# Fitting a nanobody to a phage tail assembly protein

A methionine on one of the target's helices sits at the heart of this site, with all three binding loops of the starting nanobody (VHH) gathered around its flexible, nonpolar side chain. The target is a phage tail assembly protein from bacteria, possibly a single domain of it.

Target sequence: MKESIQEIKLSEPLQFGTERIETLTFRKAKAKDFREMPITPNVGDLLNVAAKLTAQPYSVIDMLSPKDMAEVMKILGELMGDGPETGVKL

Starting nanobody: QVQLVESGGGSVQAGGSLRLSCVASGDTDVILAMGWFRQAPGKEREGVAALWVHVNITYYADSVKGRFTVSLDNAKNTVYLQMNSLKPEDTALYYCAAALVPFNLEELLENADYWGQGTQVTVSA

Computed backbone of the complex, before any changes:
Amino acid sequence: MKESIQEIKLSEPLQFGTERIETLTFRKAKAKDFREMPITPNVGDLLNVAAKLTAQPYSVIDMLSPKDMAEVMKILGELMGDGPETGVKL
Amino acid sequence: QVQLVESGGGSVQAGGSLRLSCVASGDTDVILAMGWFRQAPGKEREGVAALWVHVNITYYADSVKGRFTVSLDNAKNTVYLQMNSLKPEDTALYYCAAALVPFNLEELLENADYWGQGTQVTVSA
Repeated sequence: MKESIQEIKLSEPLQFGTERIETLTFRKAKAKDFREMPITPNVGDLLNVAAKLTAQPYSVIDMLSPKDMAEVMKILGELMGDGPETGVKL
Repeated sequence: QVQLVESGGGSVQAGGSLRLSCVASGDTDVILAMGWFRQAPGKEREGVAALWVHVNITYYADSVKGRFTVSLDNAKNTVYLQMNSLKPEDTALYYCAAALVPFNLEELLENADYWGQGTQVTVSA
């Protein structure tokens, strides 16, 4: 369905060191991006995938506002299909 | 601010079914995890089922897998727990919980931002 790179314009831009981060850009996901996802993932596992796909440090993802985090979660849901493709099943 | 209101509890014979509902109101657009927990008299609260709102991942306690289903109707801000093949051991006060962080079932038990008041489920032998 969606094959383009996706971007989020942050509602609350972040300061990371001397950099001001105003957008997050997600690359297309590959199977290897989910290789380390355990069968029962936790929040850290999900945020690590987001960091990989945006090429941002984990700490940047960890600083997102609730509103911006919700947008990240929506994109991750789209990139992962109707659920995780790496064998996470409940 | 978020408020959670559970409903759908009641009494049922073993083998029966119930469907619990939890309606969220307030700042619901930032809720990223929701789940169901239960507490029987004299026992600690335990996780039953949870889901991540935008990512289609669900979690279940081993004791309820195959019998209970958690689901979300985002348009109604409502999470459901369909409970089938109920056993007397399922008797408890059932609570809805929510968080602004995509916590899994165990993380949500420890870190939920909001809790409902609970709805009683009683399963007779």

That methionine is M73. Nearby on the target are the helical residues V43, L46, M69 and M80, and a loop carrying T40, P41 and N42. Numbering runs sequentially along each chain and follows no antibody scheme.

Every structure and binding effect here is computed, not measured. Each variant edits the nanobody and is compared with the incumbent, the best design so far.

## CDR2 and the target helices

What happens to binding in the V55I/T58L variant?

Result: It likely goes up, and this variant becomes the incumbent. The binder's V55 rests against target M73, L76 and M80, whereas isoleucine, one carbon larger, meets L46 and M73. Position 58 goes from no lasting contact to grazing target T86. Binder W52 also picks up M73, and binder H54 picks up A70. A better nonpolar fit is plausible, but neither edit can take the credit alone.

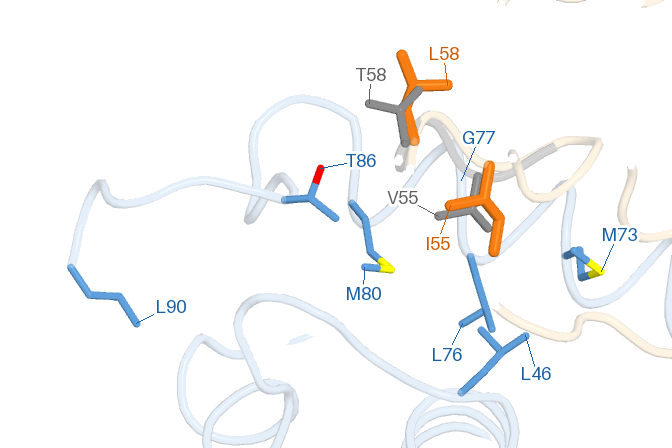
V55I/T58L near target L46, M73, M80 and T86, with old side chains in gray, new ones in orange and target residues in blue. Only one of the repeated predictions is pictured each time, with dashes for its possible hydrogen bonds; only those that persist from model to model count as bonds in the text.

Does I55F improve binding, or is it a liability?

Result: It is a predicted liability, so I55 stays. Phenylalanine keeps target L46 and M73 and adds L76, G77 and M80. However, the nanobody shifts, and its W52, H54 and F103 lose contact with M73, A70 and V43, respectively. The ring seems to find room at its neighbours' expense.

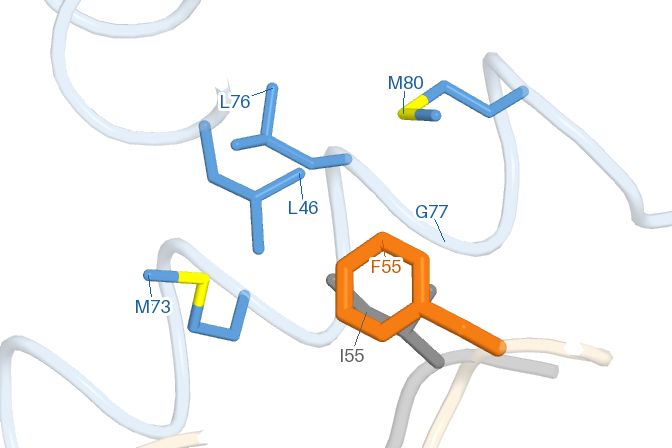
I55F among target L46, M73, L76, G77 and M80.

## Around the target's T40–V43 stretch

What does L100Y/F103T do to affinity for the target?

Result: It lowers predicted affinity sharply, and both edits are dropped. In CDR3, L100 touches target P66, while tyrosine finds no stable partner. T103 replaces the phenylalanine's packing against target V43 with a hydrogen bond between backbones, and binder W52 leaves P41 and N42. Lost nonpolar contact may outweigh the new bond, though the two edits cannot be separated.

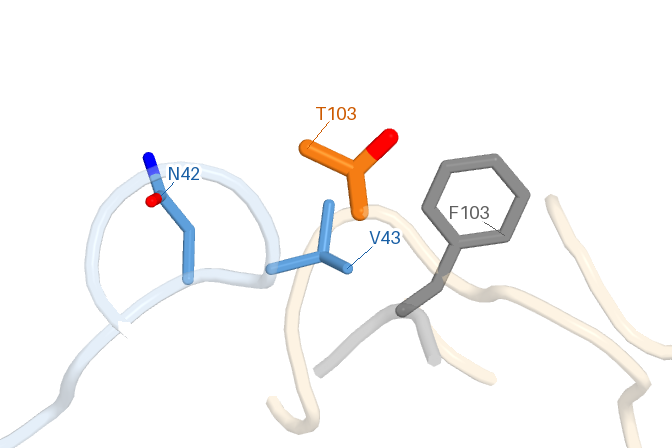
F103T beside target N42 and V43.

What happens to binding in the E107W variant?

Result: It likely falls a long way, and the incumbent stands. E107 in CDR3 lies against target N42 and V43 and hydrogen-bonds to the V43 backbone. Glutamate suits this role because its carboxylate can accept a bond from a backbone NH, which tryptophan's bulky ring cannot mimic. The variant cannot be placed reliably, so its contacts are unknown.

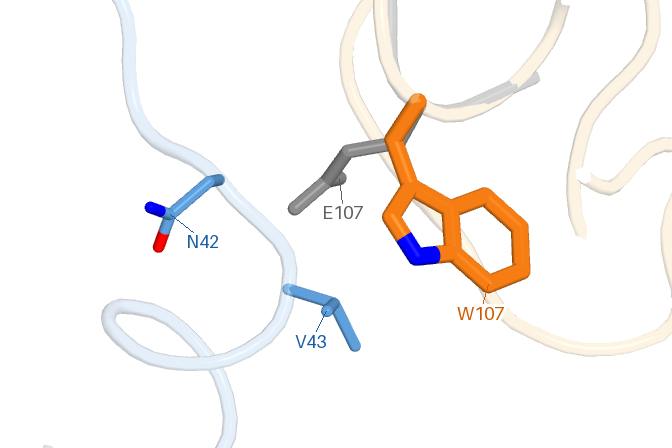
E107W laid onto the incumbent's pose, beside target N42 and V43.

Does Y59F improve binding, or is it a liability?

Result: It improves predicted binding and joins the incumbent. Y59 in CDR2 touches target T40 and hydrogen-bonds to the P41 backbone. Phenylalanine gives up that bond and lies against both T40 and P41. Aromatic rings pair well with proline, and the hydroxyl's bond may not have repaid the cost of shedding water.

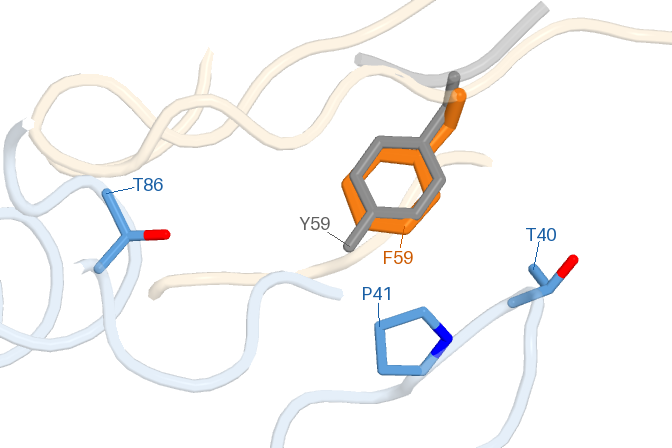
Y59F with target T40, P41 and T86.

## CDR1 and CDR3 across the site

What does V30W/P102V do to affinity for the target?

Result: It greatly lowers computed affinity, and neither edit is kept. V30 in CDR1 touches target P66 and K67, while P102 in CDR3 nestles among target V43, L46 and M73. No dependable bound arrangement emerges for the variant. Tryptophan may be too large, or CDR3 may need proline's rigidity; either edit could be responsible.

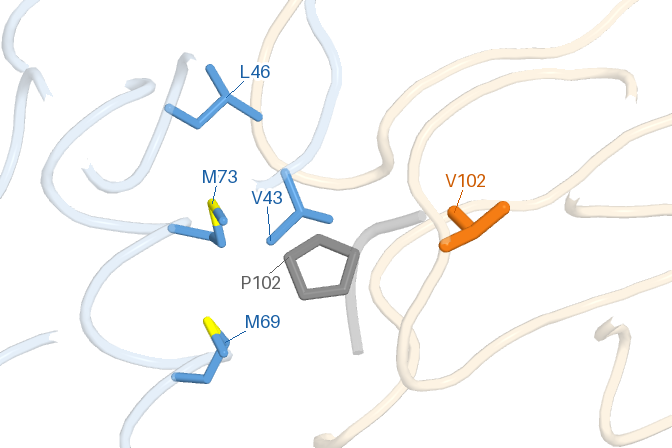
P102V among target V43, L46, M69 and M73.

What happens to binding in the E107M variant?

Result: It likely drops steeply, so E107 stays. Methionine has roughly glutamate's length but no carboxylate, and it holds neither N42 nor V43 of the target. Binder F103 also loses V43, and binder N104 loses its packing against N42. This suggests that the glutamate steadies the neighbouring part of CDR3.

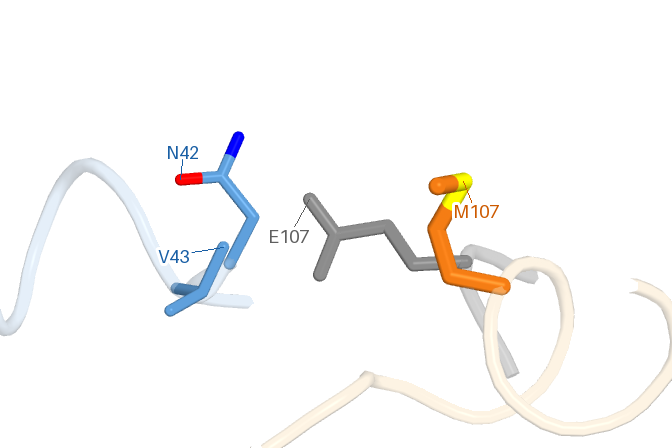
E107M beside target N42 and V43.

Does E107Y improve binding, or is it a liability?

Result: It is a severe liability in the prediction and is discarded. Where glutamate engages target N42 and V43, the tyrosine variant yields no trustworthy placement. Tyrosine can form hydrogen bonds, but a neutral hydroxyl on a rigid ring is probably a poor substitute for a carboxylate.

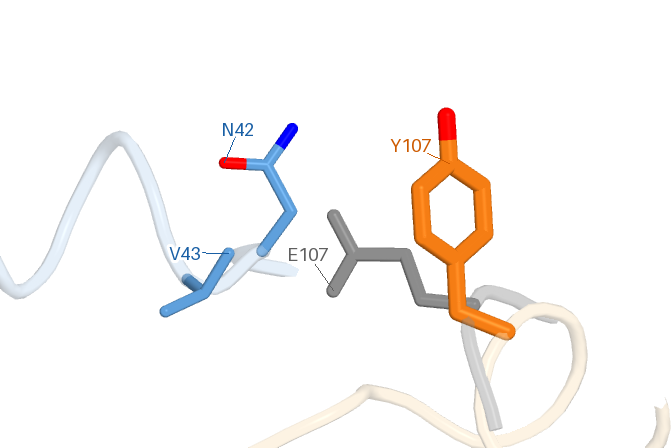
E107Y beside target N42 and V43.

## The nonpolar surface under CDR1 and CDR2

What does I57W do to affinity for the target?

Result: It leaves predicted affinity about unchanged, and I57 stays. Isoleucine touches target P41, and tryptophan extends that reach to M37, M80 and G83. Meanwhile, binder W52 loses N42 and M73, and binder V30 loses K67. There appears to be room for bulk here, but gains and losses may cancel.

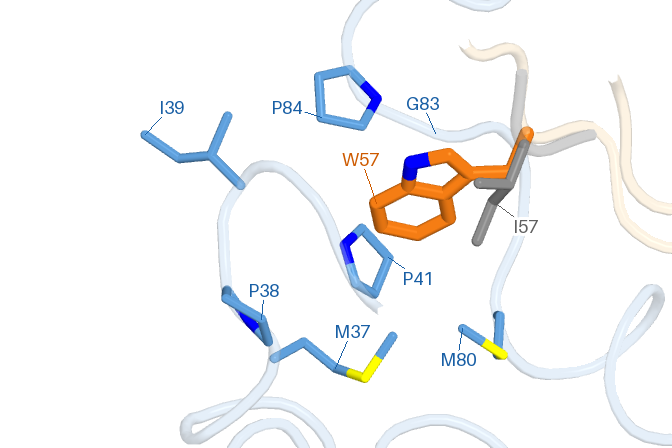
I57W near target M37, P41, M80 and G83.

What happens to binding in the L32R variant?

Result: It likely goes far down, and the edit is dropped. L32 in CDR1 sits on target M69, A70 and M73, a nonpolar patch well suited to leucine. Arginine would bring a positive charge onto that patch, close to target K67. This explanation is an inference, since the variant's position on the target is uncertain.

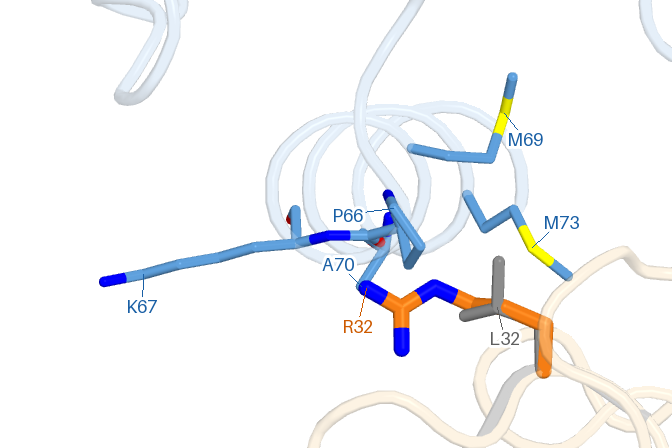
L32R laid onto the incumbent's pose, near target K67, M69, A70 and M73.

Does I55V improve binding, or is it a liability?

Result: Neither; it is predicted to be neutral, and I55 stays. Returning to valine keeps target M73 and trades L46 for M80. Both small, branched side chains seem to fit, which cautions against crediting the earlier V55I/T58L gain to isoleucine alone.

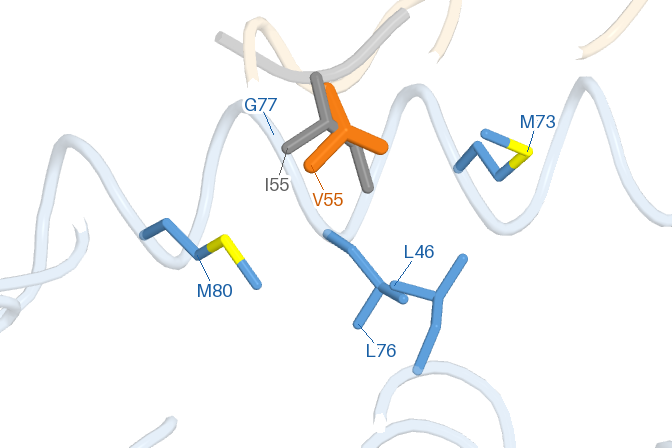
I55V among target L46, M73, L76 and M80.

## CDR2 and CDR3 around V43 and M73

What does V53R/E107S do to affinity for the target?

Result: It lowers expected affinity substantially, and the incumbent stands. Binder position 53 only brushes target M73, whether valine or arginine. Serine at 107 loses N42 and V43, probably because it is too short, and binder F103 also slips off V43. The other edits at 107 make E107S the likelier cause, though V53R is not tested alone.

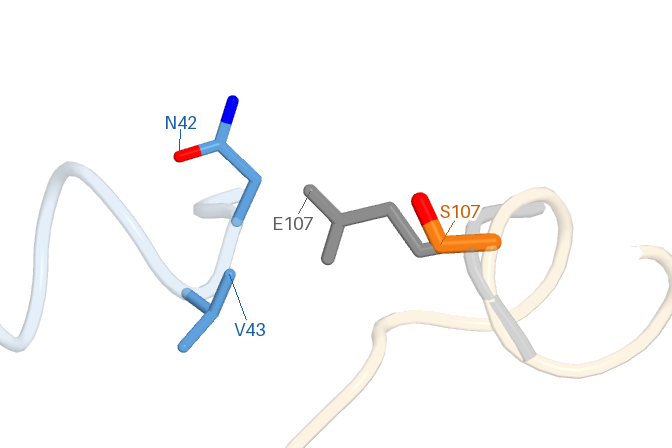
E107S beside target N42 and V43.

What happens to binding in the H54F/P102L variant?

Result: It likely weakens greatly, so neither edit carries forward. Phenylalanine at 54 keeps histidine's target partners, A70, M73 and K74. Leucine at 102 holds V43 and M73 but loses L46. The nanobody moves, and its W52 and F59 come away from target P41. Replacing proline may reshape CDR3, but a contribution from H54F cannot be excluded.

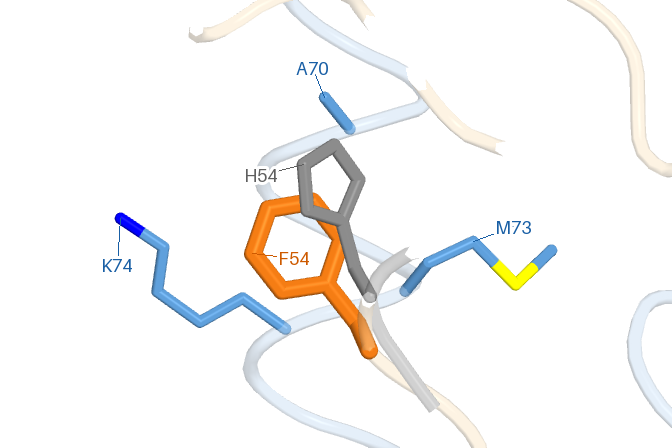
H54F with target A70, M73 and K74.

Does V101L improve binding, or is it a liability?

Result: It improves modelled binding and becomes part of the incumbent. V101 in CDR3 hardly reaches target V43, while the longer leucine settles against target M69. Binder I55 gains M80, although V30, W52 and H54 give up target K67, M73 and A70, respectively. The pairing of leucine with nonpolar methionine plausibly supplies the gain.

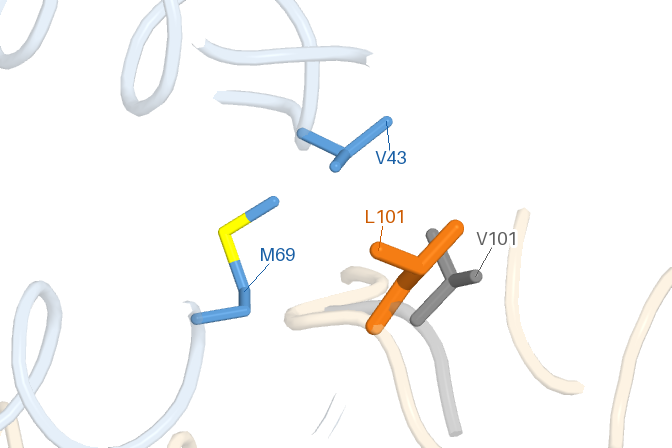
V101L with target V43 and M69.

What does W52V do to affinity for the target?

Result: It leaves computed affinity roughly where it is, and W52 stays. This CDR2 tryptophan spans target P41, N42 and L46. Valine retains only L46, and binder N104 loses its packing against N42. The contacts do not explain why these losses cost so little.

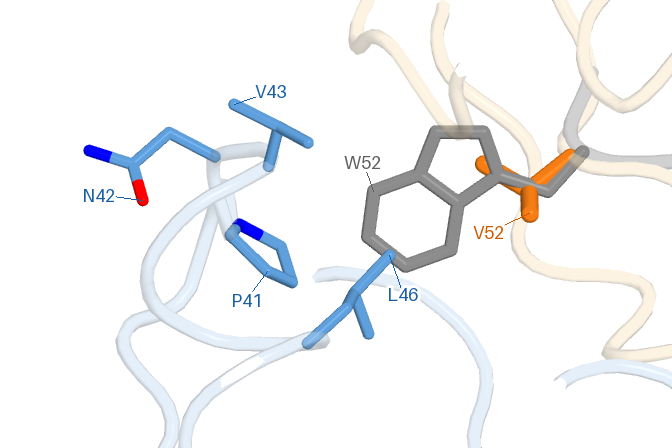
W52V near target P41, N42, V43 and L46.

What happens to binding in the E107K variant?

Result: It likely falls sharply, and E107 is retained. Lysine reverses the charge and cannot accept a hydrogen bond from the target's V43 backbone. No reliable complex is available to inspect, but the outcome fits a need for the carboxylate, as do the other replacements here.

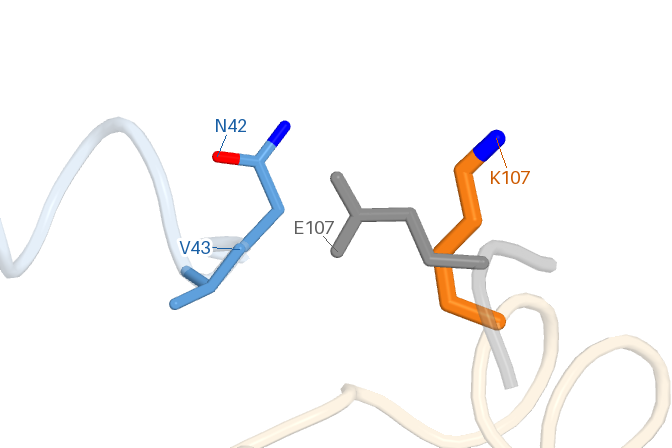
E107K beside target N42 and V43.

## The whole interface

The best design overall carries V55I/T58L/Y59F/V101L. It is predicted to bind far better than the starting nanobody, and its interface is modelled with confidence.

Final nanobody: QVQLVESGGGSVQAGGSLRLSCVASGDTDVILAMGWFRQAPGKEREGVAALWVHINILFYADSVKGRFTVSLDNAKNTVYLQMNSLKPEDTALYYCAAALLPFNLEELLENADYWGQGTQVTVSA

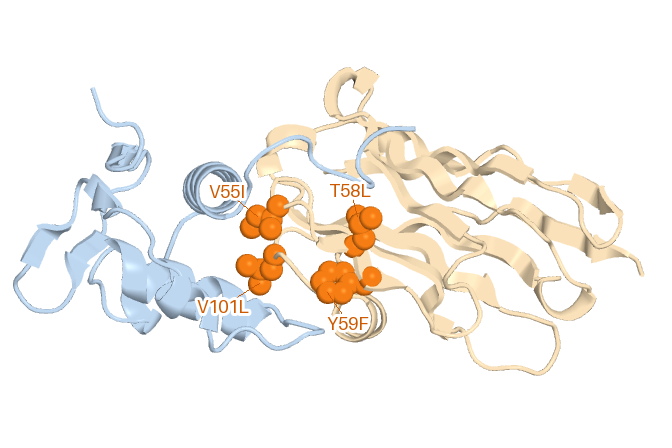
The final complex, with the target in pale blue, the binder in pale orange and side chains that differ from the start as orange spheres.

The predictions favor a largely nonpolar binder surface with a specific polar anchor. That anchor is E107, bonded to the target's V43 backbone, with binder N104 bonding to the P41 backbone nearby. Over the target helices, they favor leucine at binder positions 32 and 101 against M69, and isoleucine or valine at 55. Proline at 102 looks worth keeping against V43, L46 and M73, although it is replaced only alongside other edits. Beside target P41, phenylalanine is preferred to tyrosine at 59.

Binder position 52 tolerates a smaller side chain and 57 a larger one, without predicted gain. The changes to avoid are replacing E107, putting arginine at 32 and crowding position 55 with an aromatic ring.